Q: What surface of the target does this binder cover?

A: The target is an RNase H type-1 domain-containing protein from the Terrabacteria group. The 94-residue minibinder covers a patch made of a helix, a strand bearing a tryptophan, and a loop with another tryptophan between positively charged residues. All structures and binding changes here are computed predictions, not measurements.

Q: The target sequence is: MAGTFEIVFDGGALGNPGKGYGSYRIAGPDGVVAHDRLDYGDGITNNQAEYRTLIAALERLAQHVGPDAPATTVAVRGDSNLVVNQVLGRWKVKHPDLQPLHRRAVGLLRAFGRSDVQWHRRDASVRVLGH

The starting binder is: SEFVDFLLDQMEQFEGMSDEEIKQYIDFQDIDADDYKKFIKESREEALELLKEKQKEYEEAGGESEELKEDIKLLKELIEFAKELMDLLKKVYG

Predicted structure:
């Protein structure tokens, strides 16, 4: 079980666009690595907030494992159909504003030895993230 | 199954919406219409396969499992919902 981590992430905005926010939790073999909340300021869409939160979680895990990233397995769970399916390559990324975010998220995932990205229902996010 | 949960989420999202409201919802998501149509179709196909499995399990259990009976009922509802949504998407997006 060493080297296996789970990320749960959720992002959103008050308005679309509006004030963007997100939270994520990273759990590893020795317990919770991080559980952070983020504010993105104004002018953020729901989808941008979801992507930025995923990116922040992946960056945080990459910092935590450092040179061990190629030996790391990460399970990623979120309640955004768009972000999960775009990252999985099931859906095209047509919005120019999302294209650099998608590229960054996929690039970060590729640094880990194995990644498993799945969509889950919103209540699964609420159970982990508290909101 | 992820596909069954997806169909359930969409059915709940569209509850009480008119065809025009559903179209507006889909248009405002950053989702490609062709990808969405394909994903709904694939999700319905997975629900149909799961329904066959559940019906077989129900018969092998002697028709006595209330959990399987409820699963079968829900799957039939989701399969019909997906068909109705596919028909709408075909009309609206071609």
């Amino acid at each position: 079980m060493a080297g296996t981590f789970e990320i749960v992430f959720d992002g959103g905005a008050l308005g679309n666009p509006g004030k963007g926010y997100g939270s994520y939790r990273i759990a590893g073999p020795d317990g919770v690595v991080a559980h952070d909340r983020l504010d993105y300021g104004d002018g953020i869409t729901n989808n941008q907030a979801e992507y930025r939160t995923l990116i922040a979680a992946l960056e945080r895990l990459a910092q935590h494992v450092g040179p061990d990233a190629p030996a790391t397995t990460v399970a990623v769970r979120g309640d955004s159909n768009l972000v999960v399916n775009q990252v999985l390559g099931r859906w095209k990324v047509k919005h120019p504003d999302l294209q650099p975010l998608h590229r960054r998220a996929v690039g970060l995932l590729r640094a880990f030895g194995r990644s498993d990205v799945q969509w889950h229902r919103r209540d699964a996010s609420v159970r982990v993230l508290g909101h | 199954s992820e596909f069954v949960d997806f169909l359930l989420d969409q059915m709940e999202q569209f509850e009480g919406m008119s065809d025009e409201e559903i179209k507006q919802y889909i248009d405002f998501q950053d989702i490609d219409a062709d990808d969405y149509k394909k994903f709904i179709k694939e999700s319905r196909e997975e629900a149909l396969e799961l329904l066959k499995e559940k019906q077989k399990e129900y018969e092998e259990a002697g028709g006595e499992s209330e959990e399987l009976k409820e699963d079968i009922k829900l799957l039939k509802e989701l399969i019909e919902f997906a068909k109705e949504l596919m028909d709408l998407l075909k009309k609206v997006y071609g």

Each step edits the template, meaning the best binder so far. Asp30 to Phe, Ile31 to Tyr and Asp35 to His together: keep or toss?

A: Toss; predicted binding worsens greatly. In the template, Asp30 hydrogen-bonds to target Asn47, Ile31 rests against target Leu82 and Trp91, and Asp35 forms a salt bridge with target Lys92. The variant cannot be placed reliably, and no single edit can be blamed.

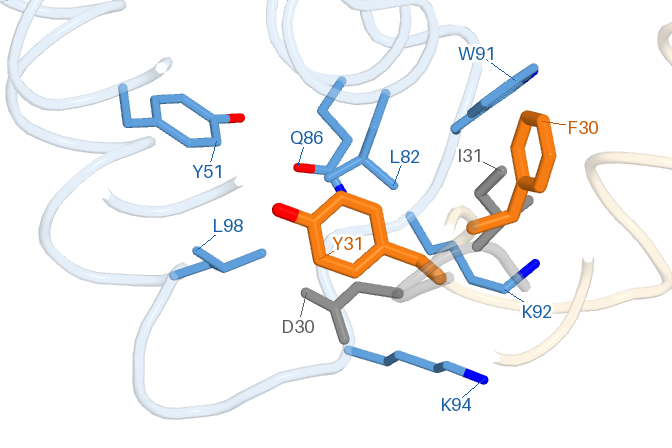
Asp30 to Phe and Ile31 to Tyr are overlaid on the template's pose near target Leu82 and Trp91, with old side chains gray, new ones orange and target residues blue. In every panel, a dashed line is a polar contact in that particular model; the description keeps to bonds found in a majority of the models.

Q: How does Asp9 to Glu affect the favourability of binding?

A: It is predicted to be essentially unaffected. Both acidic side chains lie against target Trp119, so the extra length seems to add nothing. Asp9 stays.

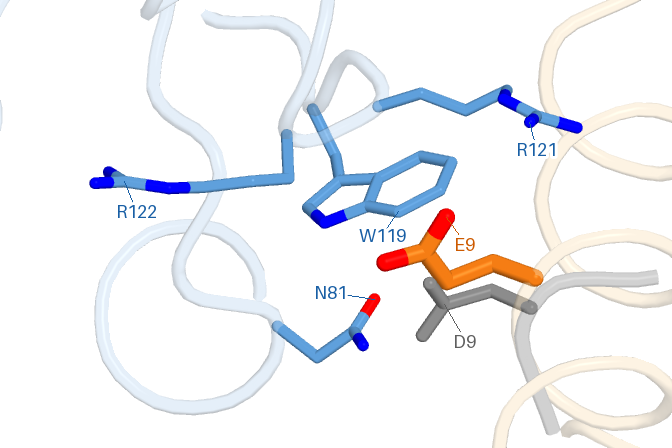
Asp9 to Glu is shown beside target Trp119 and Arg121.

Q: What do Asp9 to Arg, Asp32 to Thr and Tyr36 to Arg do to binding?

A: They weaken predicted binding sharply, leaving no dependable pose. The original residues meet target Trp119, Lys92 and Trp91, respectively. Adding positive charge near a basic surface may hurt, though the edits' effects cannot be separated.

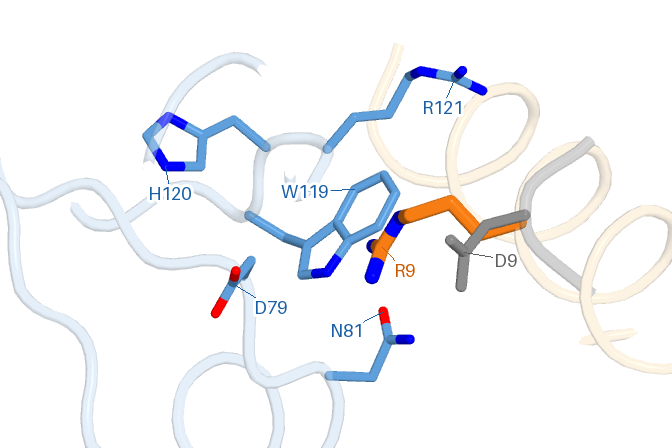
Asp9 to Arg is overlaid on the template's pose near target Trp119 and Arg121.

Q: Is Asp32 to Arg alone a help, a hindrance or neither?

A: A major predicted hindrance, again with no reliable placement. The binder's loop residue Asp32 pairs with target Lys92, so reversing its charge probably turns attraction into repulsion.

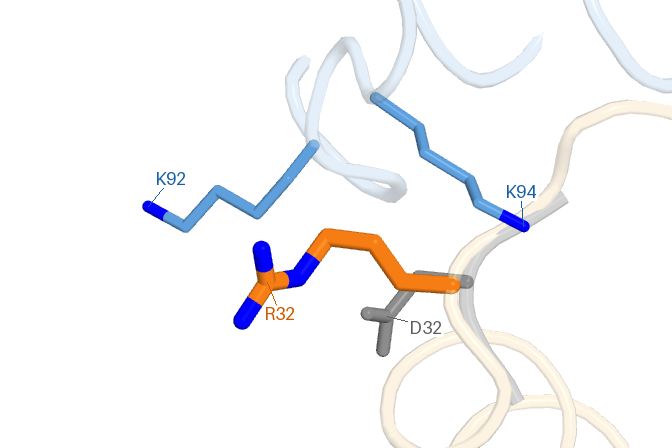
Asp32 to Arg is shown with target Lys92 and Lys94.

Q: Is Phe39 to Thr an improvement or a regression?

A: A predicted improvement, and it enters the template. In the binder's third helix, Phe39 leans on target Arg90 and Trp91. Threonine keeps the Trp91 contact and adds a hydrogen bond to it, which may explain the gain. Elsewhere, binder Asp9 gains a hydrogen bond to target Asn81, while binder Asp30 loses its bond to target Asn47.

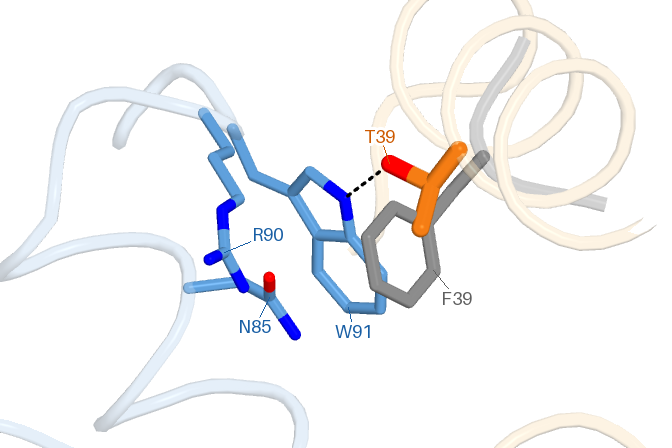
Phe39 to Thr is shown beside target Arg90 and Trp91.

Q: With Ile31 to Val, would the binder hold on more firmly?

A: No, less firmly, by the prediction. Both loop residues touch target Trp91, but valine offers less nonpolar surface. That may matter, as may binder Asp9 losing its new hydrogen bond.

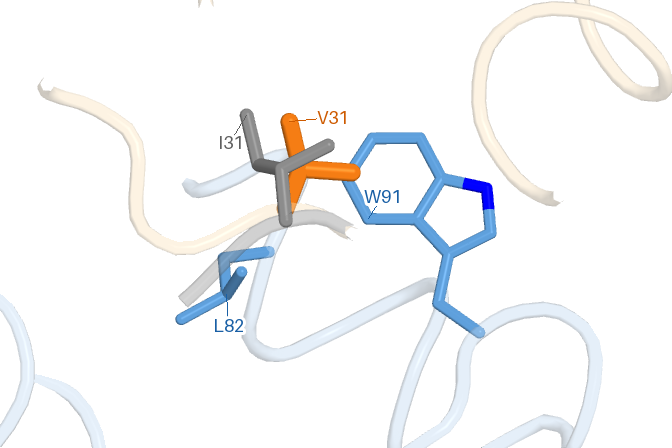
Ile31 to Val is shown with target Leu82 and Trp91.

Q: Asp5 to His: keep or toss?

A: Toss; modelled binding worsens. Asp5, in the binder's first helix, sits against target Trp119, whereas histidine only grazes it. The ring perhaps fits this spot less well.

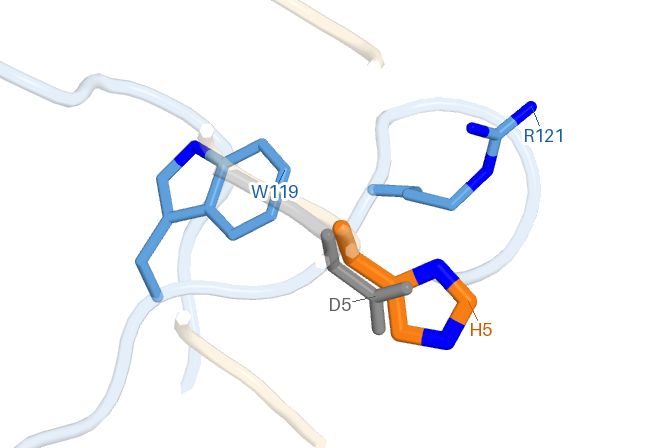
Asp5 to His is shown near target Trp119 and Arg121.

Q: How does Thr39 to Gln affect the favourability of binding?

A: It drops steeply in the prediction. Glutamine still contacts target Trp91 but loses the hydrogen bond. Polarity alone seems insufficient; threonine's short side chain probably puts its hydroxyl at a suitable distance.

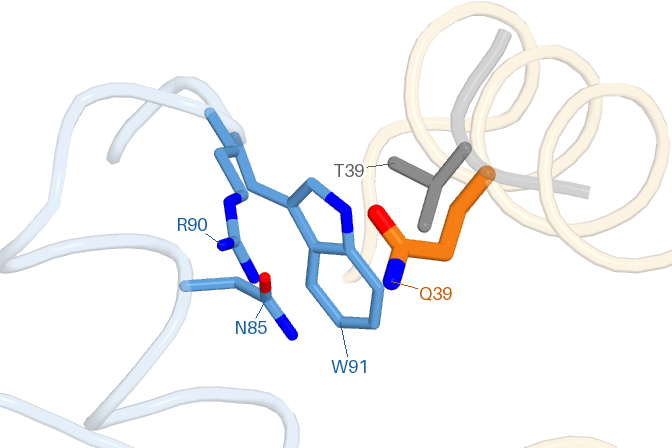
Thr39 to Gln is shown with target Asn85, Arg90 and Trp91.

Q: What do Glu2 to Asn, Phe6 to Asn and Lys38 to Arg do to binding?

A: They strengthen predicted binding, and all three join the template. Position 2 trades a salt bridge with target Arg90 for a hydrogen bond to target Trp119's backbone. Where Phe6 simply touches target Asn81, Asn6 hydrogen-bonds to it and also meets Trp119. Position 38, previously without a steady partner, bonds to the backbone of target Arg90. The new hydrogen bonds plausibly help, but credit belongs to the group.

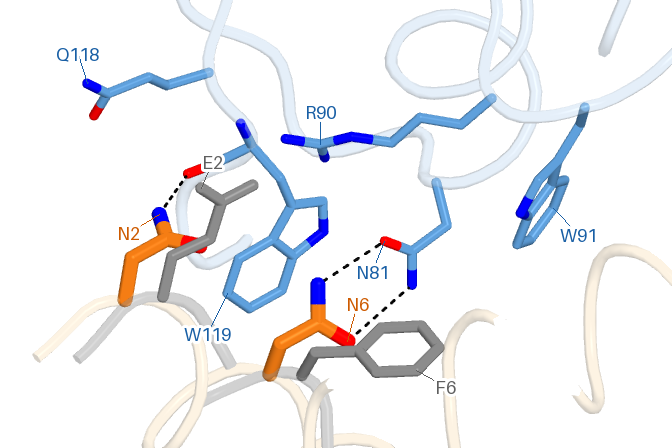
Phe6 to Asn and Glu2 to Asn are shown near target Asn81, Arg90 and Trp119.

Q: Your verdict on Gln10 to Lys: help, hindrance or neither?

A: Neither, as modelled, so Gln10 stays. Both side chains merely brush target Asn81 from the first helix. New salt bridges from binder Asp9 and Glu12 to target Arg121 may offset contacts lost by binder Asp30.

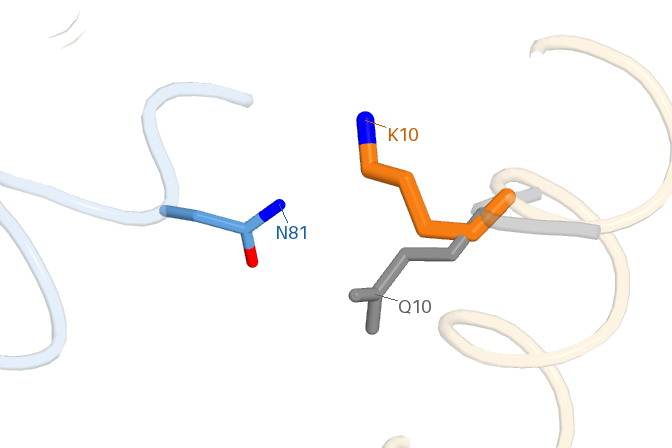
Gln10 to Lys is shown beside target Asn81.

Q: Is Ile31 to Asn an improvement or a regression?

A: A predicted regression. Asparagine still meets target Trp91, but a small polar amide is probably a poorer partner for that ring than isoleucine. Binder Asp30 also loses contacts, although the previous step tolerates those same losses.

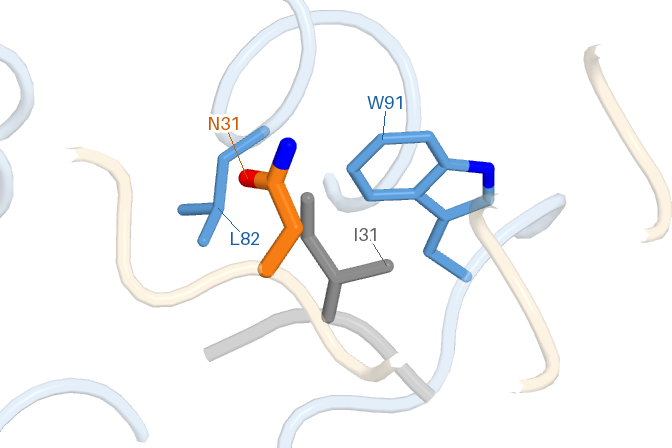
Ile31 to Asn is shown with target Leu82 and Trp91.

Q: With Asn2 to Ala, would the binder hold on more firmly?

A: No, it is expected to hold about as firmly, and Asn2 stays. Alanine gives up the hydrogen bond to target Trp119's backbone and hardly reaches that residue, suggesting the bond is dispensable.

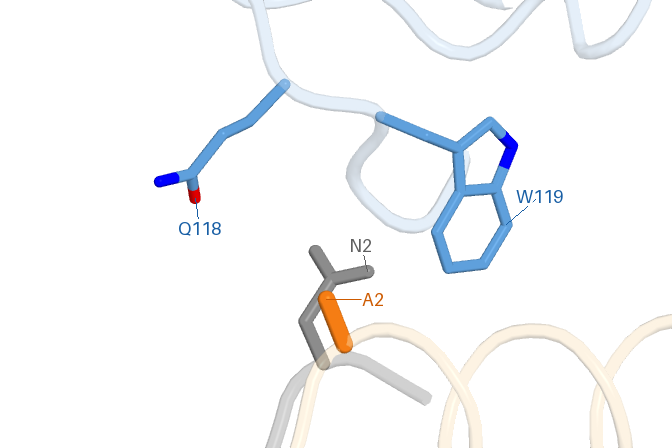
Asn2 to Ala is shown near target Gln118 and Trp119.

Q: Gln10 to Phe: keep or toss?

A: Toss; computed binding worsens. Phenylalanine makes fuller contact with target Asn81, while binder Asp30 loses contacts. The neutral Lys10 variant shares those losses, so they do not explain this result alone.

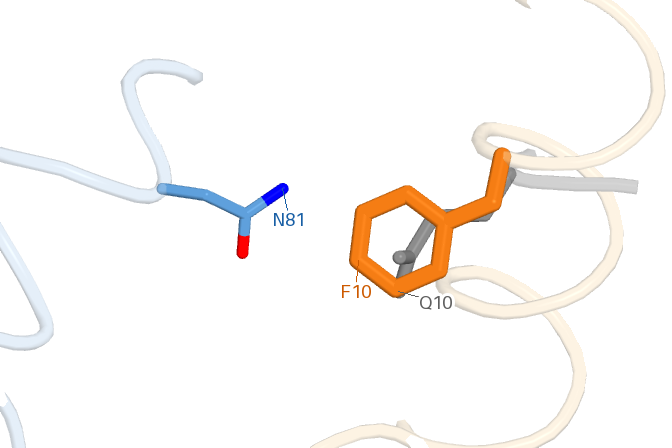
Gln10 to Phe is shown beside target Asn81.

Q: How do Asp30 to Tyr, Asp35 to Gln and Tyr36 to Ser affect the favourability of binding?

A: It is predicted to fall greatly, with no trustworthy pose. In this template, Asp30 hydrogen-bonds to target Gln86 and the backbone of target Lys94 and His95. Binder Asp35 pairs with target Lys92, and binder Tyr36 lies against target Trp91. Disrupting any of these could contribute.

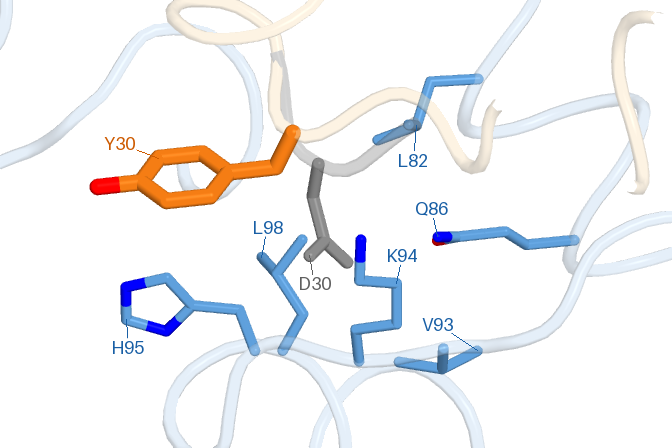
Asp30 to Tyr is overlaid on the template's pose near target Gln86, Lys94 and His95.

Q: What does Asp30 to Val do by itself?

A: It weakens predicted binding. Valine keeps only the contact with target His95. Its nonpolar side chain cannot replace aspartate's hydrogen bonds, a likely cost in this template.

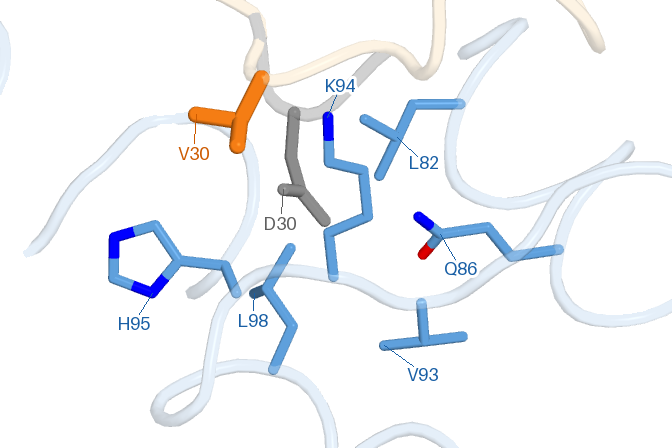
Asp30 to Val is shown with target Gln86, Lys94 and His95.

Q: Is Ile31 to Tyr alone a help, a hindrance or neither?

A: A predicted help, and the template takes it. Isoleucine touches only target Trp91 here; tyrosine also reaches target Leu82 and Asn81, hydrogen-bonding to the latter. A large ring with a polar tip seems to span a space that isoleucine, valine and asparagine cannot. Binder Phe28 also gains contacts with target Asn16 and Asn46, while binder Asp30 loses several. The same edit appears in the first step, so a losing combination can contain an edit that is useful in another setting.

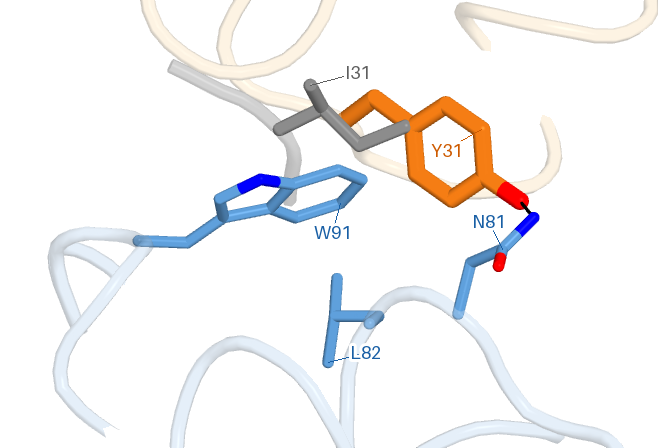
Ile31 to Tyr is shown with target Asn81, Leu82 and Trp91.

Q: Is Gln29 to Ser an improvement or a regression?

A: A large predicted regression. Gln29, in the binder's second helix, hydrogen-bonds through its backbone to target Asn47, while serine only skims target His95. Binder Phe28 also loses its hold on target Asn16, as other binder residues pick up bonds to Asn16 and Asn47. Since serine has the same backbone, the segment probably settles differently.

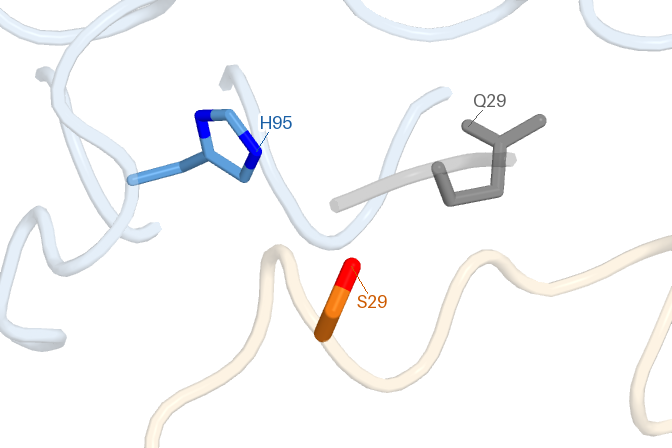
Gln29 to Ser is shown near target His95, with the old binder overlaid on the new pose.

Q: Which design comes out best overall?

A: The one carrying Glu2 to Asn, Phe6 to Asn, Ile31 to Tyr, Lys38 to Arg and Phe39 to Thr. It is predicted to bind far better than the start, with a confidently modelled interface.

Its sequence is: SNFVDNLLDQMEQFEGMSDEEIKQYIDFQDYDADDYKRTIKESREEALELLKEKQKEYEEAGGESEELKEDIKLLKELIEFAKELMDLLKKVYG

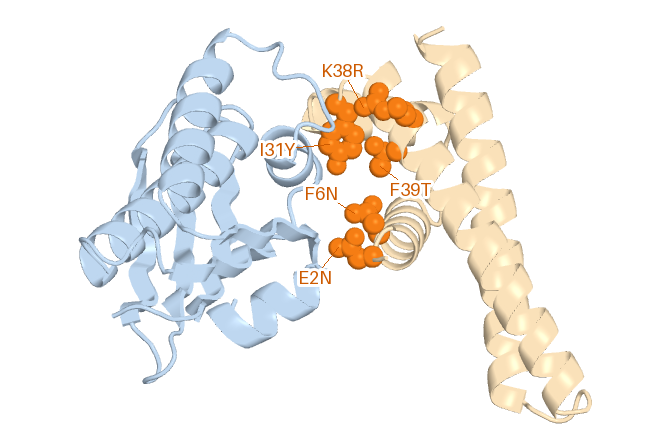
The final complex shows the target in pale blue and the binder in pale orange, with side chains that differ from the start as orange spheres.

Q: So what does this target want from a binder?

A: The predictions favour surrounding target Trp91 with side chains that combine close fit and hydrogen bonding: tyrosine at binder position 31 and threonine at 39, each supported by a single edit. They also favour an acid at 32, facing target Lys92 and Lys94. Binder Asp35 and Tyr36 contact the same target loop, and binder Asn6 and Arg38 add hydrogen bonds, but these four are tested only in groups. Binder Asp5, Gln29 and Asp30 are best retained, whereas Ala2, Glu9 and Lys10 are tolerated.

On the binder, the predictions argue against a positive charge at 32, small side chains at 31, glutamine at 39, serine at 29, valine at 30, histidine at 5 and phenylalanine at 10.